# Side-chain swaps in a minibinder against an SgcJ/EcaC family oxidoreductase

The target is a bacterial SgcJ/EcaC family oxidoreductase.

Target sequence: MKLRRNFAAAIFVILHGTSIGVAAQEFAAEMEAENSRWLAVYNSRDAQAFGPMYTPDAVLVPQGGEPIKGRTAIVQFWFKMLKNEFLKPTLEIVDLHQEGRLAYQTCRWTVLKPREGSSVKHLSGNTLRIFERQRDGRWLIKVQMSNTD

Starting binder sequence: NKAQRVIAKLWKLYRRFKASKGKDIKGEKKALKYMEKEAKEAKKLSKREHLLILAVATRVAEYIALKSKDEKVREKAGKLYDKLLKEVAKLL

Structure prediction before any mutation:
């Protein structure tokens, strides 16, 4: 049963990939571009630069905390998070889907936390981001929810 | 168009290197050179097309940096990854 389902899924993706491959490849590239933008902002250590990446009414749900609503509050959240010495963040898309003007992606995230004696601790987790396509065609984050492994 | 052809090739390289599990050293070296060249040439394209090429190239470079079986190739890929993200920052 699992083998048959895996074969069917692989065949389906290959056939549909070739028939709609350009559009699917471009959507995947757009999602990687949003992640690359996000990583570039994170690496700049400028929390204000996160604001334009979110819709004005965006919601961020952190692990262990209450929902954070709106750009101003989300920028303050990143200001506090950037005080942590988490280095070399990565985002790996696990799954993505587009439905009209909304899209979502699930990612694995990783960071390095410096430790005493030049050692590092590897931290990882998951993030879900729901994007809303703007009139100018850009994707902005409307909902973000994350957890730590 | 040219951006679509480059993006398609980058995705093909990504799938190829995932399948080889970091063992395609010669292909990885050629891909690093190709990506560096195409990232520079993408400056002639629209801002959107330029960003899309940088983003997919960043994904391929990251994979090689993490998974290549050759230490020097991993190091070169890591440097390219950092350079590509700096180029993304210029387009923000």
């Amino acid at each position: 049963m699992k083998l048959r389902r895996n074969f069917a899924a692989a065949i389906f993706v290959i056939l549909h990939g070739t028939s709609i491959g350009v559009a699917a490849q471009e959507f995947a590239a757009e999602m990687e571009a949003e992640n690359s933008r996000w990583l570039a902002v994170y690496n700049s250590r400028d929390a204000q630069a996160f604001g334009p990446m979110y819709t004005p009414d965006a919601v961020l749900v952190p692990q262990g905390g209450e929902p954070i609503k709106g750009r101003t509050a989300i920028v303050q959240f990143w200001f506090k998070m950037l005080k942590n010495e988490f280095l070399k963040p990565t985002l790996e898309i696990v799954d993505l889907h587009q439905e009209g003007r909304l899209a979502y992606q699930t990612c694995r995230w990783t960071v390095l936390k410096p430790r005493e004696g030049s050692s590092v601790k590897h931290l990882s987790g998951n993030t879900l981001r729901i994007f809303e396509r703007q009139r100018d065609g850009r994707w902005l984050i409307k909902v973000q929810m994350s957890n730590t492994d | 168009n040219k951006a679509q052809r480059v993006i398609a090739k980058l995705w093909k390289l990504y799938r190829r290197f995932k399948a080889s599990k970091g063992k395609d050293i010669k292909g990885e070296k050629k891909a690093l050179k190709y990506m560096e060249k195409e990232a520079k040439e993408a400056k002639k394209l629209s801002k959107r097309e330029h960003l899309l090429i940088l983003a997919v190239a960043t994904r391929v470079a990251e994979y090689i940096a993490l998974k290549s079986k050759d230490e020097k190739v991993r190091e070169k890929a890591g440097k390219l990854y950092d350079k590509l993200l700096k180029e993304v920052a210029k387009l923000l």

Every structure and binding effect here is computed rather than measured, reflecting how a structure prediction model judges the interface.

## Step 1

What does swapping the starting binder's Trp11 to Thr do?

Prediction: Computed binding goes down sharply, so the starting design remains the running best. Trp11, in the first helix, lies against target Gln25, Ala28 and Glu32 and hydrogen-bonds to the Gln25 backbone. With threonine, the model cannot place the binder reliably, probably because so small a side chain cannot cover that patch.

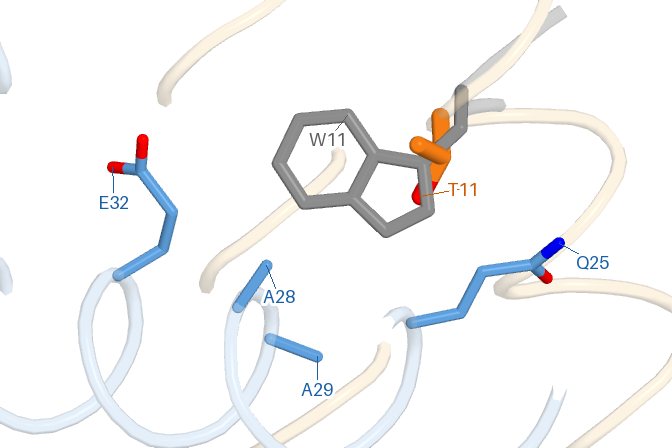
Trp11 to Thr, with the old side chain gray, the new one orange, and target Gln25, Ala28, Ala29 and Glu32 blue. The close-ups each come from a single predicted structure, whose polar contacts are dashed; the text goes by what most predictions agree on, which may be fewer bonds.

## Step 2

How do binder Val56 to Trp and Leu85 to Trp fare together?

Prediction: Computed binding goes far down, and neither swap is kept. Val56, in the third helix, rests on target Ala29, and Leu85, in the fourth, on target Ser36. The variant has no dependable docking position. Tryptophan may be too bulky for either site or both.

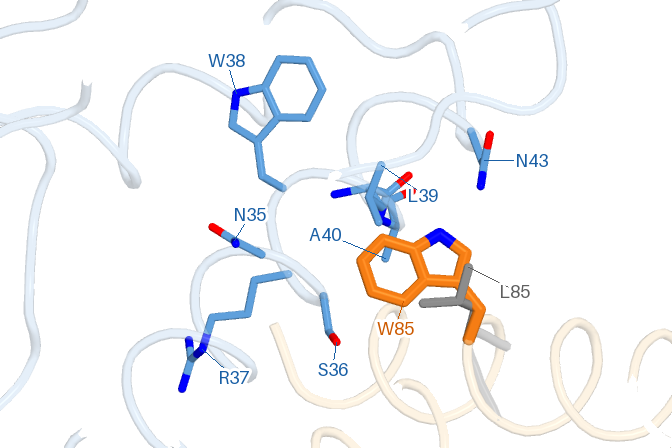
Leu85 to Trp, overlaid on the earlier pose near target Ser36, Leu39 and Ala40.

## Step 3

What about binder Ala8 to Thr with Arg48 to Tyr?

Prediction: The pair sends computed binding steeply down and is dropped. Ala8 only grazes target Gln25, whereas Arg48, in the third helix, forms salt bridges with target Glu26 and Glu30. The binder's placement becomes uncertain. Losing the positive charge is a plausible cause, though neither swap is tested alone.

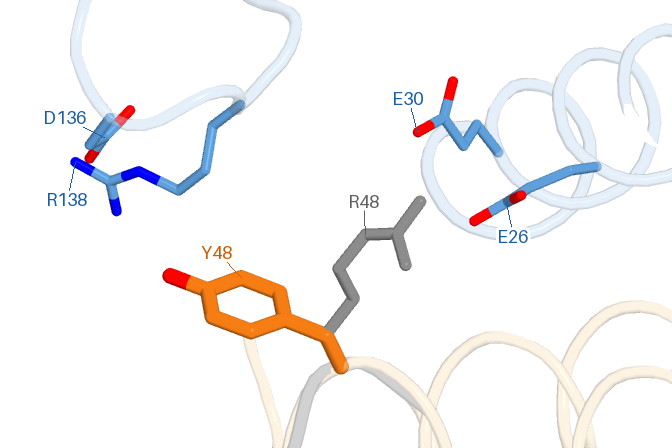
Arg48 to Tyr, overlaid on the earlier pose near target Glu26 and Glu30.

## Step 4

What follows from binder Ile7 to Val?

Prediction: Computed binding goes down, and Ile7 stays. Both side chains brush target Gln25 and Ala29 from the first helix. Valine is one carbon smaller, but the contacts do not explain the loss.

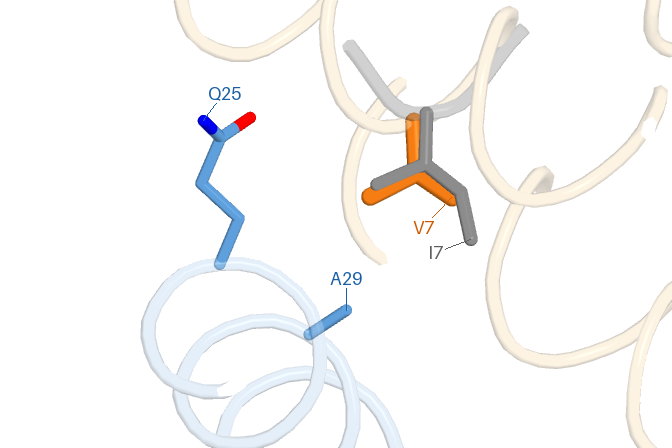
Ile7 to Val beside target Gln25 and Ala29.

## Step 5

How does the binder respond to Leu52 to Val plus Leu92 to Glu?

Prediction: Computed binding goes down heavily, so both are discarded. Leu52, in the third helix, meets target Ala29 and Glu30, while the terminal Leu92 meets target Arg37 and Ala40. No trustworthy complex emerges. Valine's shorter reach or glutamate's weaker nonpolar packing could be responsible.

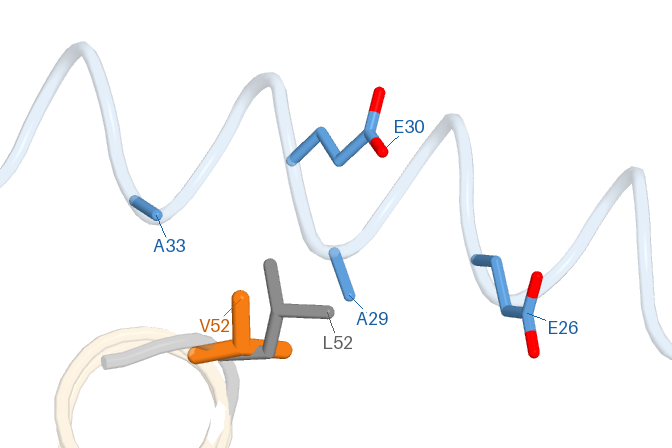
Leu52 to Val among target Glu26, Ala29, Glu30 and Ala33.

## Step 6

What is the effect of binder Ala55 to Phe?

Prediction: Computed binding goes a long way down, and alanine stays. Ala55 sits against target Glu32 and Ala33, where the binder's third helix meets a target helix. The model no longer settles on a pose, which suggests there is too little room for a ring.

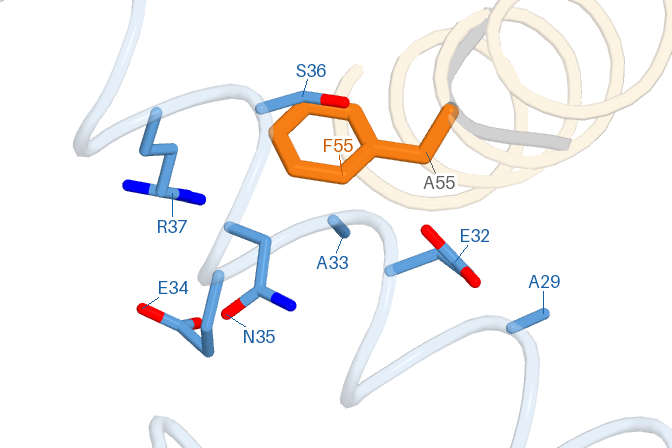
Ala55 to Phe, superimposed on the earlier pose by target Glu32, Ala33 and Ser36.

## Step 7

Where do binder Ile7 to Thr and Arg48 to Lys lead?

Prediction: They take computed binding sharply down and are left behind. The docking becomes unreliable. Threonine adds polarity beside target Gln25 and Ala29. Lysine keeps the charge but lacks arginine's forked tip, which may help bridge target Glu26 and Glu30. Either swap could be the cause.

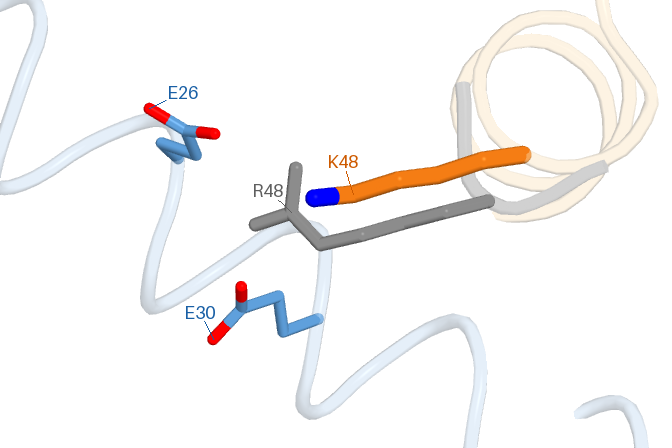
Arg48 to Lys with target Glu26 and Glu30.

## Step 8

What does binder Leu52 to Ala do?

Prediction: Computed binding goes down greatly, and leucine is retained. Where leucine presses on target Ala29 and Glu30, alanine only skims Ala29 and Ala33. The binder shifts: its Gln4 gains a hydrogen bond to target Glu26, and its Ile7 settles on Ala29. However, binder Arg48 loses its Glu26 salt bridge, and binder Arg59 and Leu85 lose packing with target Glu32 and Ser36, respectively. Leucine seems to hold the wider interface in register.

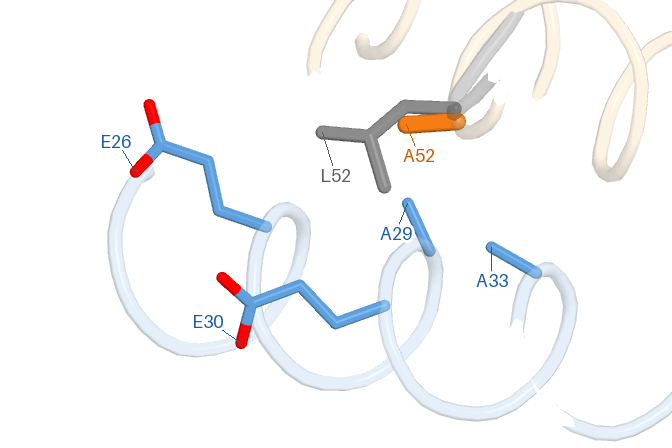
Leu52 to Ala facing target Ala29, Glu30 and Ala33.

## Step 9

What comes of pairing binder Ala55 to Asp with Leu85 to Gln?

Prediction: Computed binding goes far down, leaving the running best unchanged. No convincing pose is found. Aspartate would put extra bulk and a like charge beside target Glu32, while glutamine makes the contact with target Ser36 polar. Their effects cannot be separated.

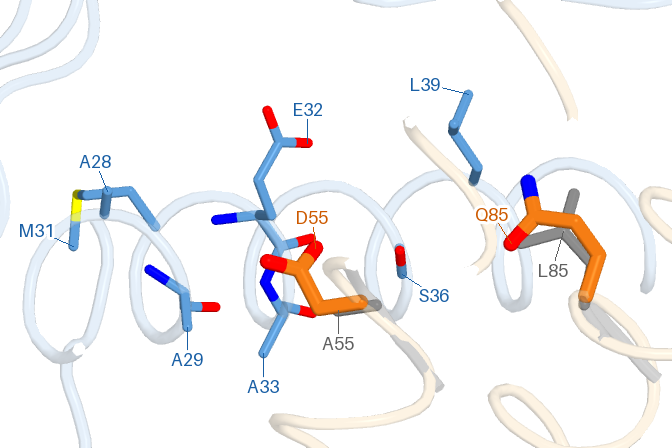
Ala55 to Asp and Leu85 to Gln, overlaid on the earlier pose near target Glu32, Ala33 and Ser36.

## Step 10

How does binder Leu52 to Tyr fare?

Prediction: This swap drives computed binding steeply down and is not kept. Tyrosine still meets target Ala29 and Glu30, adds Ala33 and hydrogen-bonds to Glu30. Binder Tyr81 gains a hydrogen bond to the target Pro89 backbone, and binder Asp82 a salt bridge with target Lys88. Yet binder Trp11 loses its hydrogen bond to target Gln25, and binder Leu51 leaves target Arg37. The ring may disturb contacts worth more than those it adds.

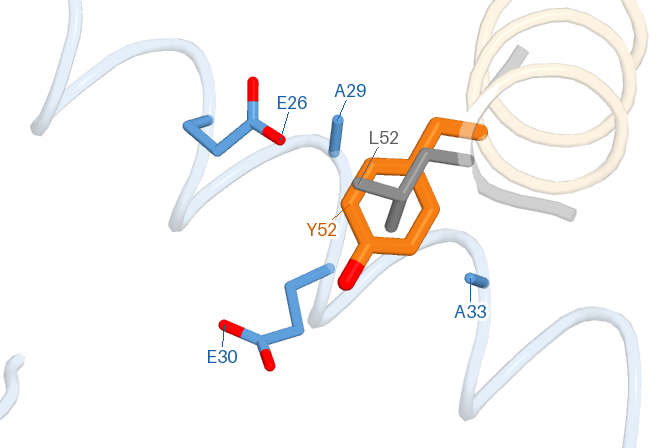
Leu52 to Tyr beside target Ala29, Glu30 and Ala33.

## Step 11

What happens with binder Gln4 to Glu and Ala89 to Leu?

Prediction: Computed binding goes down, and neither carries forward. Position 4 stays against target Val22. In the fourth helix, Ala89 scarcely reaches target Ala40, whereas leucine lies against Ala40 and Ser44. The Tyr81 and Asp82 links from step 10 reappear. These gains do not explain the decline, though the new negative charge might sit poorly near target Glu26.

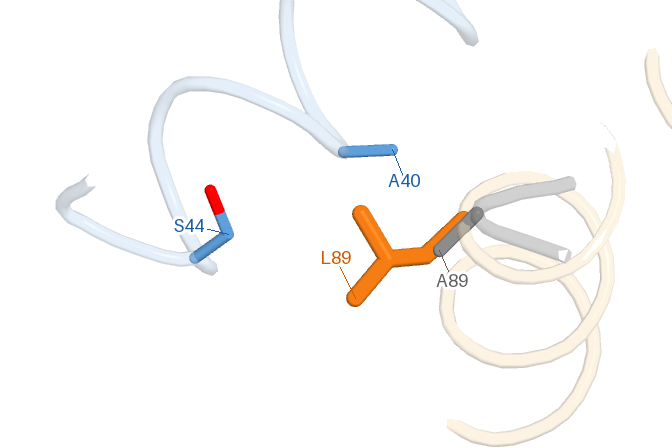
Ala89 to Leu with target Ala40 and Ser44.

## Step 12

And binder Ala89 to Ile on its own?

Prediction: Computed binding goes down sharply, so Ala89 remains. Isoleucine firms up the touch on target Ala40, which binder Val88 now meets too. The contacts offer no explanation, although a beta-branched residue generally suits a helix less well than alanine.

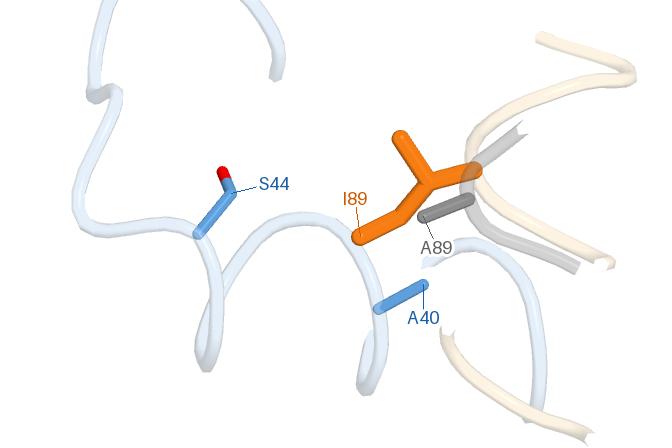
Ala89 to Ile with target Ala40 and Ser44.

## Step 13

What do binder Ala55 to Lys and Leu92 to Trp do together?

Prediction: Computed binding goes far down, and the starting design is still the running best. The model cannot dock the variant with confidence. Lysine could in principle pair with target Glu32, but like phenylalanine and aspartate it may overfill position 55. Tryptophan might also crowd target Arg37 and Ala40.

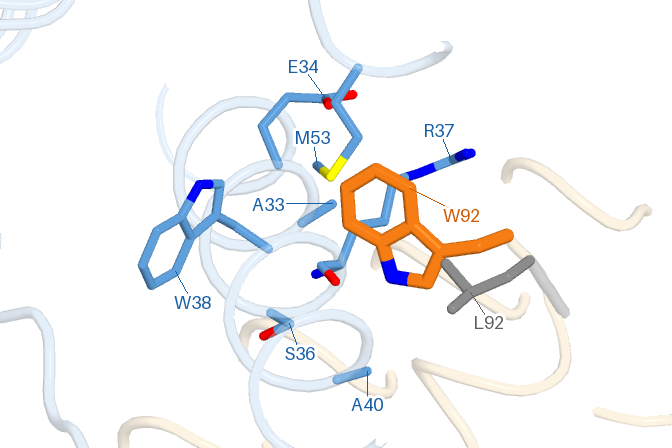
Leu92 to Trp, superimposed on the earlier pose near target Ser36, Arg37 and Ala40.

## Step 14

What follows from binder Thr58 to Ile?

Prediction: Computed binding goes up, and this variant becomes the running best. Position 58, in the third helix, only grazes target Ser36 before and after, so its contacts do not account for the gain. Replacing a hydroxyl with nonpolar bulk may steady the binder's own helices.

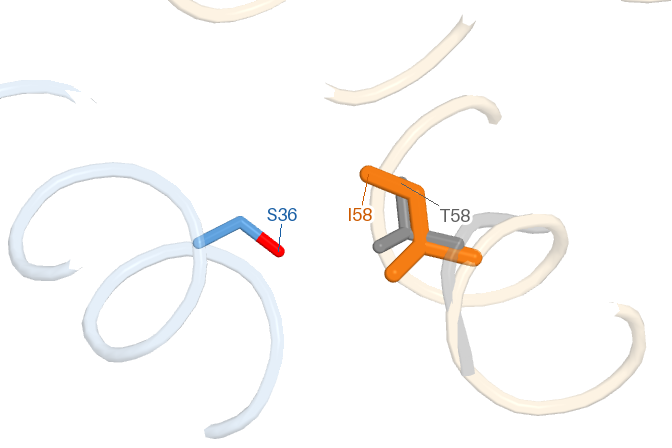
Thr58 to Ile beside target Ser36.

## Step 15

With Ile58 in place, how do binder Leu51 to Met and Leu92 to Gly fare?

Prediction: Together they send computed binding up, and both join the running best. Leu51, in the third helix, touches target Ala33 and Arg37, while methionine rests on Arg37 alone. Glycine gives up Leu92's packing with target Arg37, Ala40 and Val41, but its backbone hydrogen-bonds to Arg37. A pliable methionine and a flexible chain end may accommodate that arginine better, though neither swap can be credited separately.

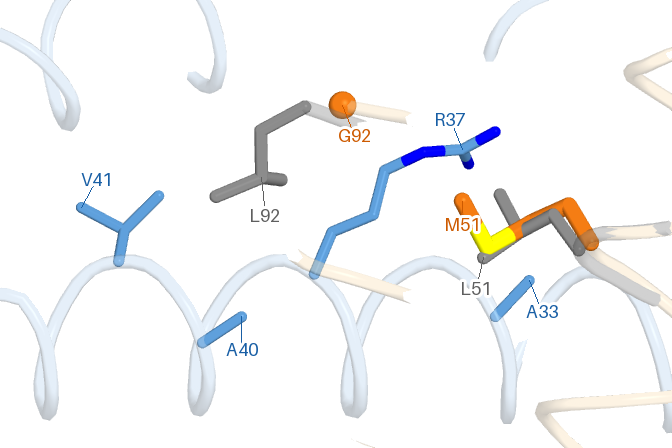
Leu92 to Gly and Leu51 to Met around target Ala33, Arg37, Ala40 and Val41.

## Step 16

What does binder Trp11 to Phe do to this running best?

Prediction: Computed binding goes down steeply, and tryptophan stays. Phenylalanine keeps target Gln25 and Ala28 and trades Glu32 for Ala29, but has no ring NH to donate to the Gln25 backbone. A new hydrogen bond from binder Tyr14 to target Glu92 does not make up the difference. Alongside step 1, this suggests the site favors tryptophan's breadth and its donor group.

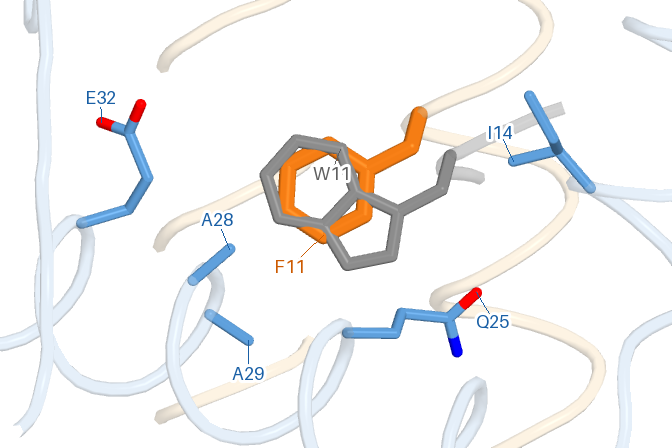
Trp11 to Phe among target Gln25, Ala28, Ala29 and Glu32.

## Which design comes out best?

The step 15 design carries Thr58 to Ile, Leu51 to Met and Leu92 to Gly. Its computed binding is far above the start's, and its interface is modelled with confidence.

Final sequence: NKAQRVIAKLWKLYRRFKASKGKDIKGEKKALKYMEKEAKEAKKLSKREHMLILAVAIRVAEYIALKSKDEKVREKAGKLYDKLLKEVAKLG

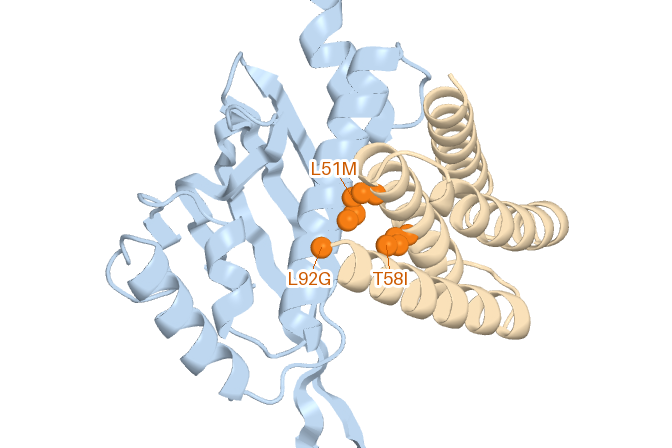
The final complex, with the target pale blue, the binder pale orange and the changed side chains as orange spheres.

## What does this target want from a binder?

The predictions favor a close fit along the target helix from Gln25 to Ala40. On the binder, that means tryptophan at 11 for packing and a hydrogen bond, leucine at 52, tiny alanine at 55, and moderate nonpolar side chains at 56, 85 and 88.

Around this core, the favored design pairs binder Arg48 with target Glu26 and Glu30, and binder Arg59 with target Glu32 and the Leu91 backbone. Binder Arg15 lies along the target loop from Gly17 to Ser19, and binder Lys18 hydrogen-bonds to the target Leu15 backbone. The predictions also favor binder Ile58, and Met51 together with Gly92 around target Arg37.

They disfavor shrinking Trp11, resizing Leu52, trimming Ile7, and enlarging Ala55 or Ala89. Replacing Arg48, Val56 or Leu85 also looks risky, though that evidence comes only from paired swaps. Extra contacts alone do not reliably raise computed binding.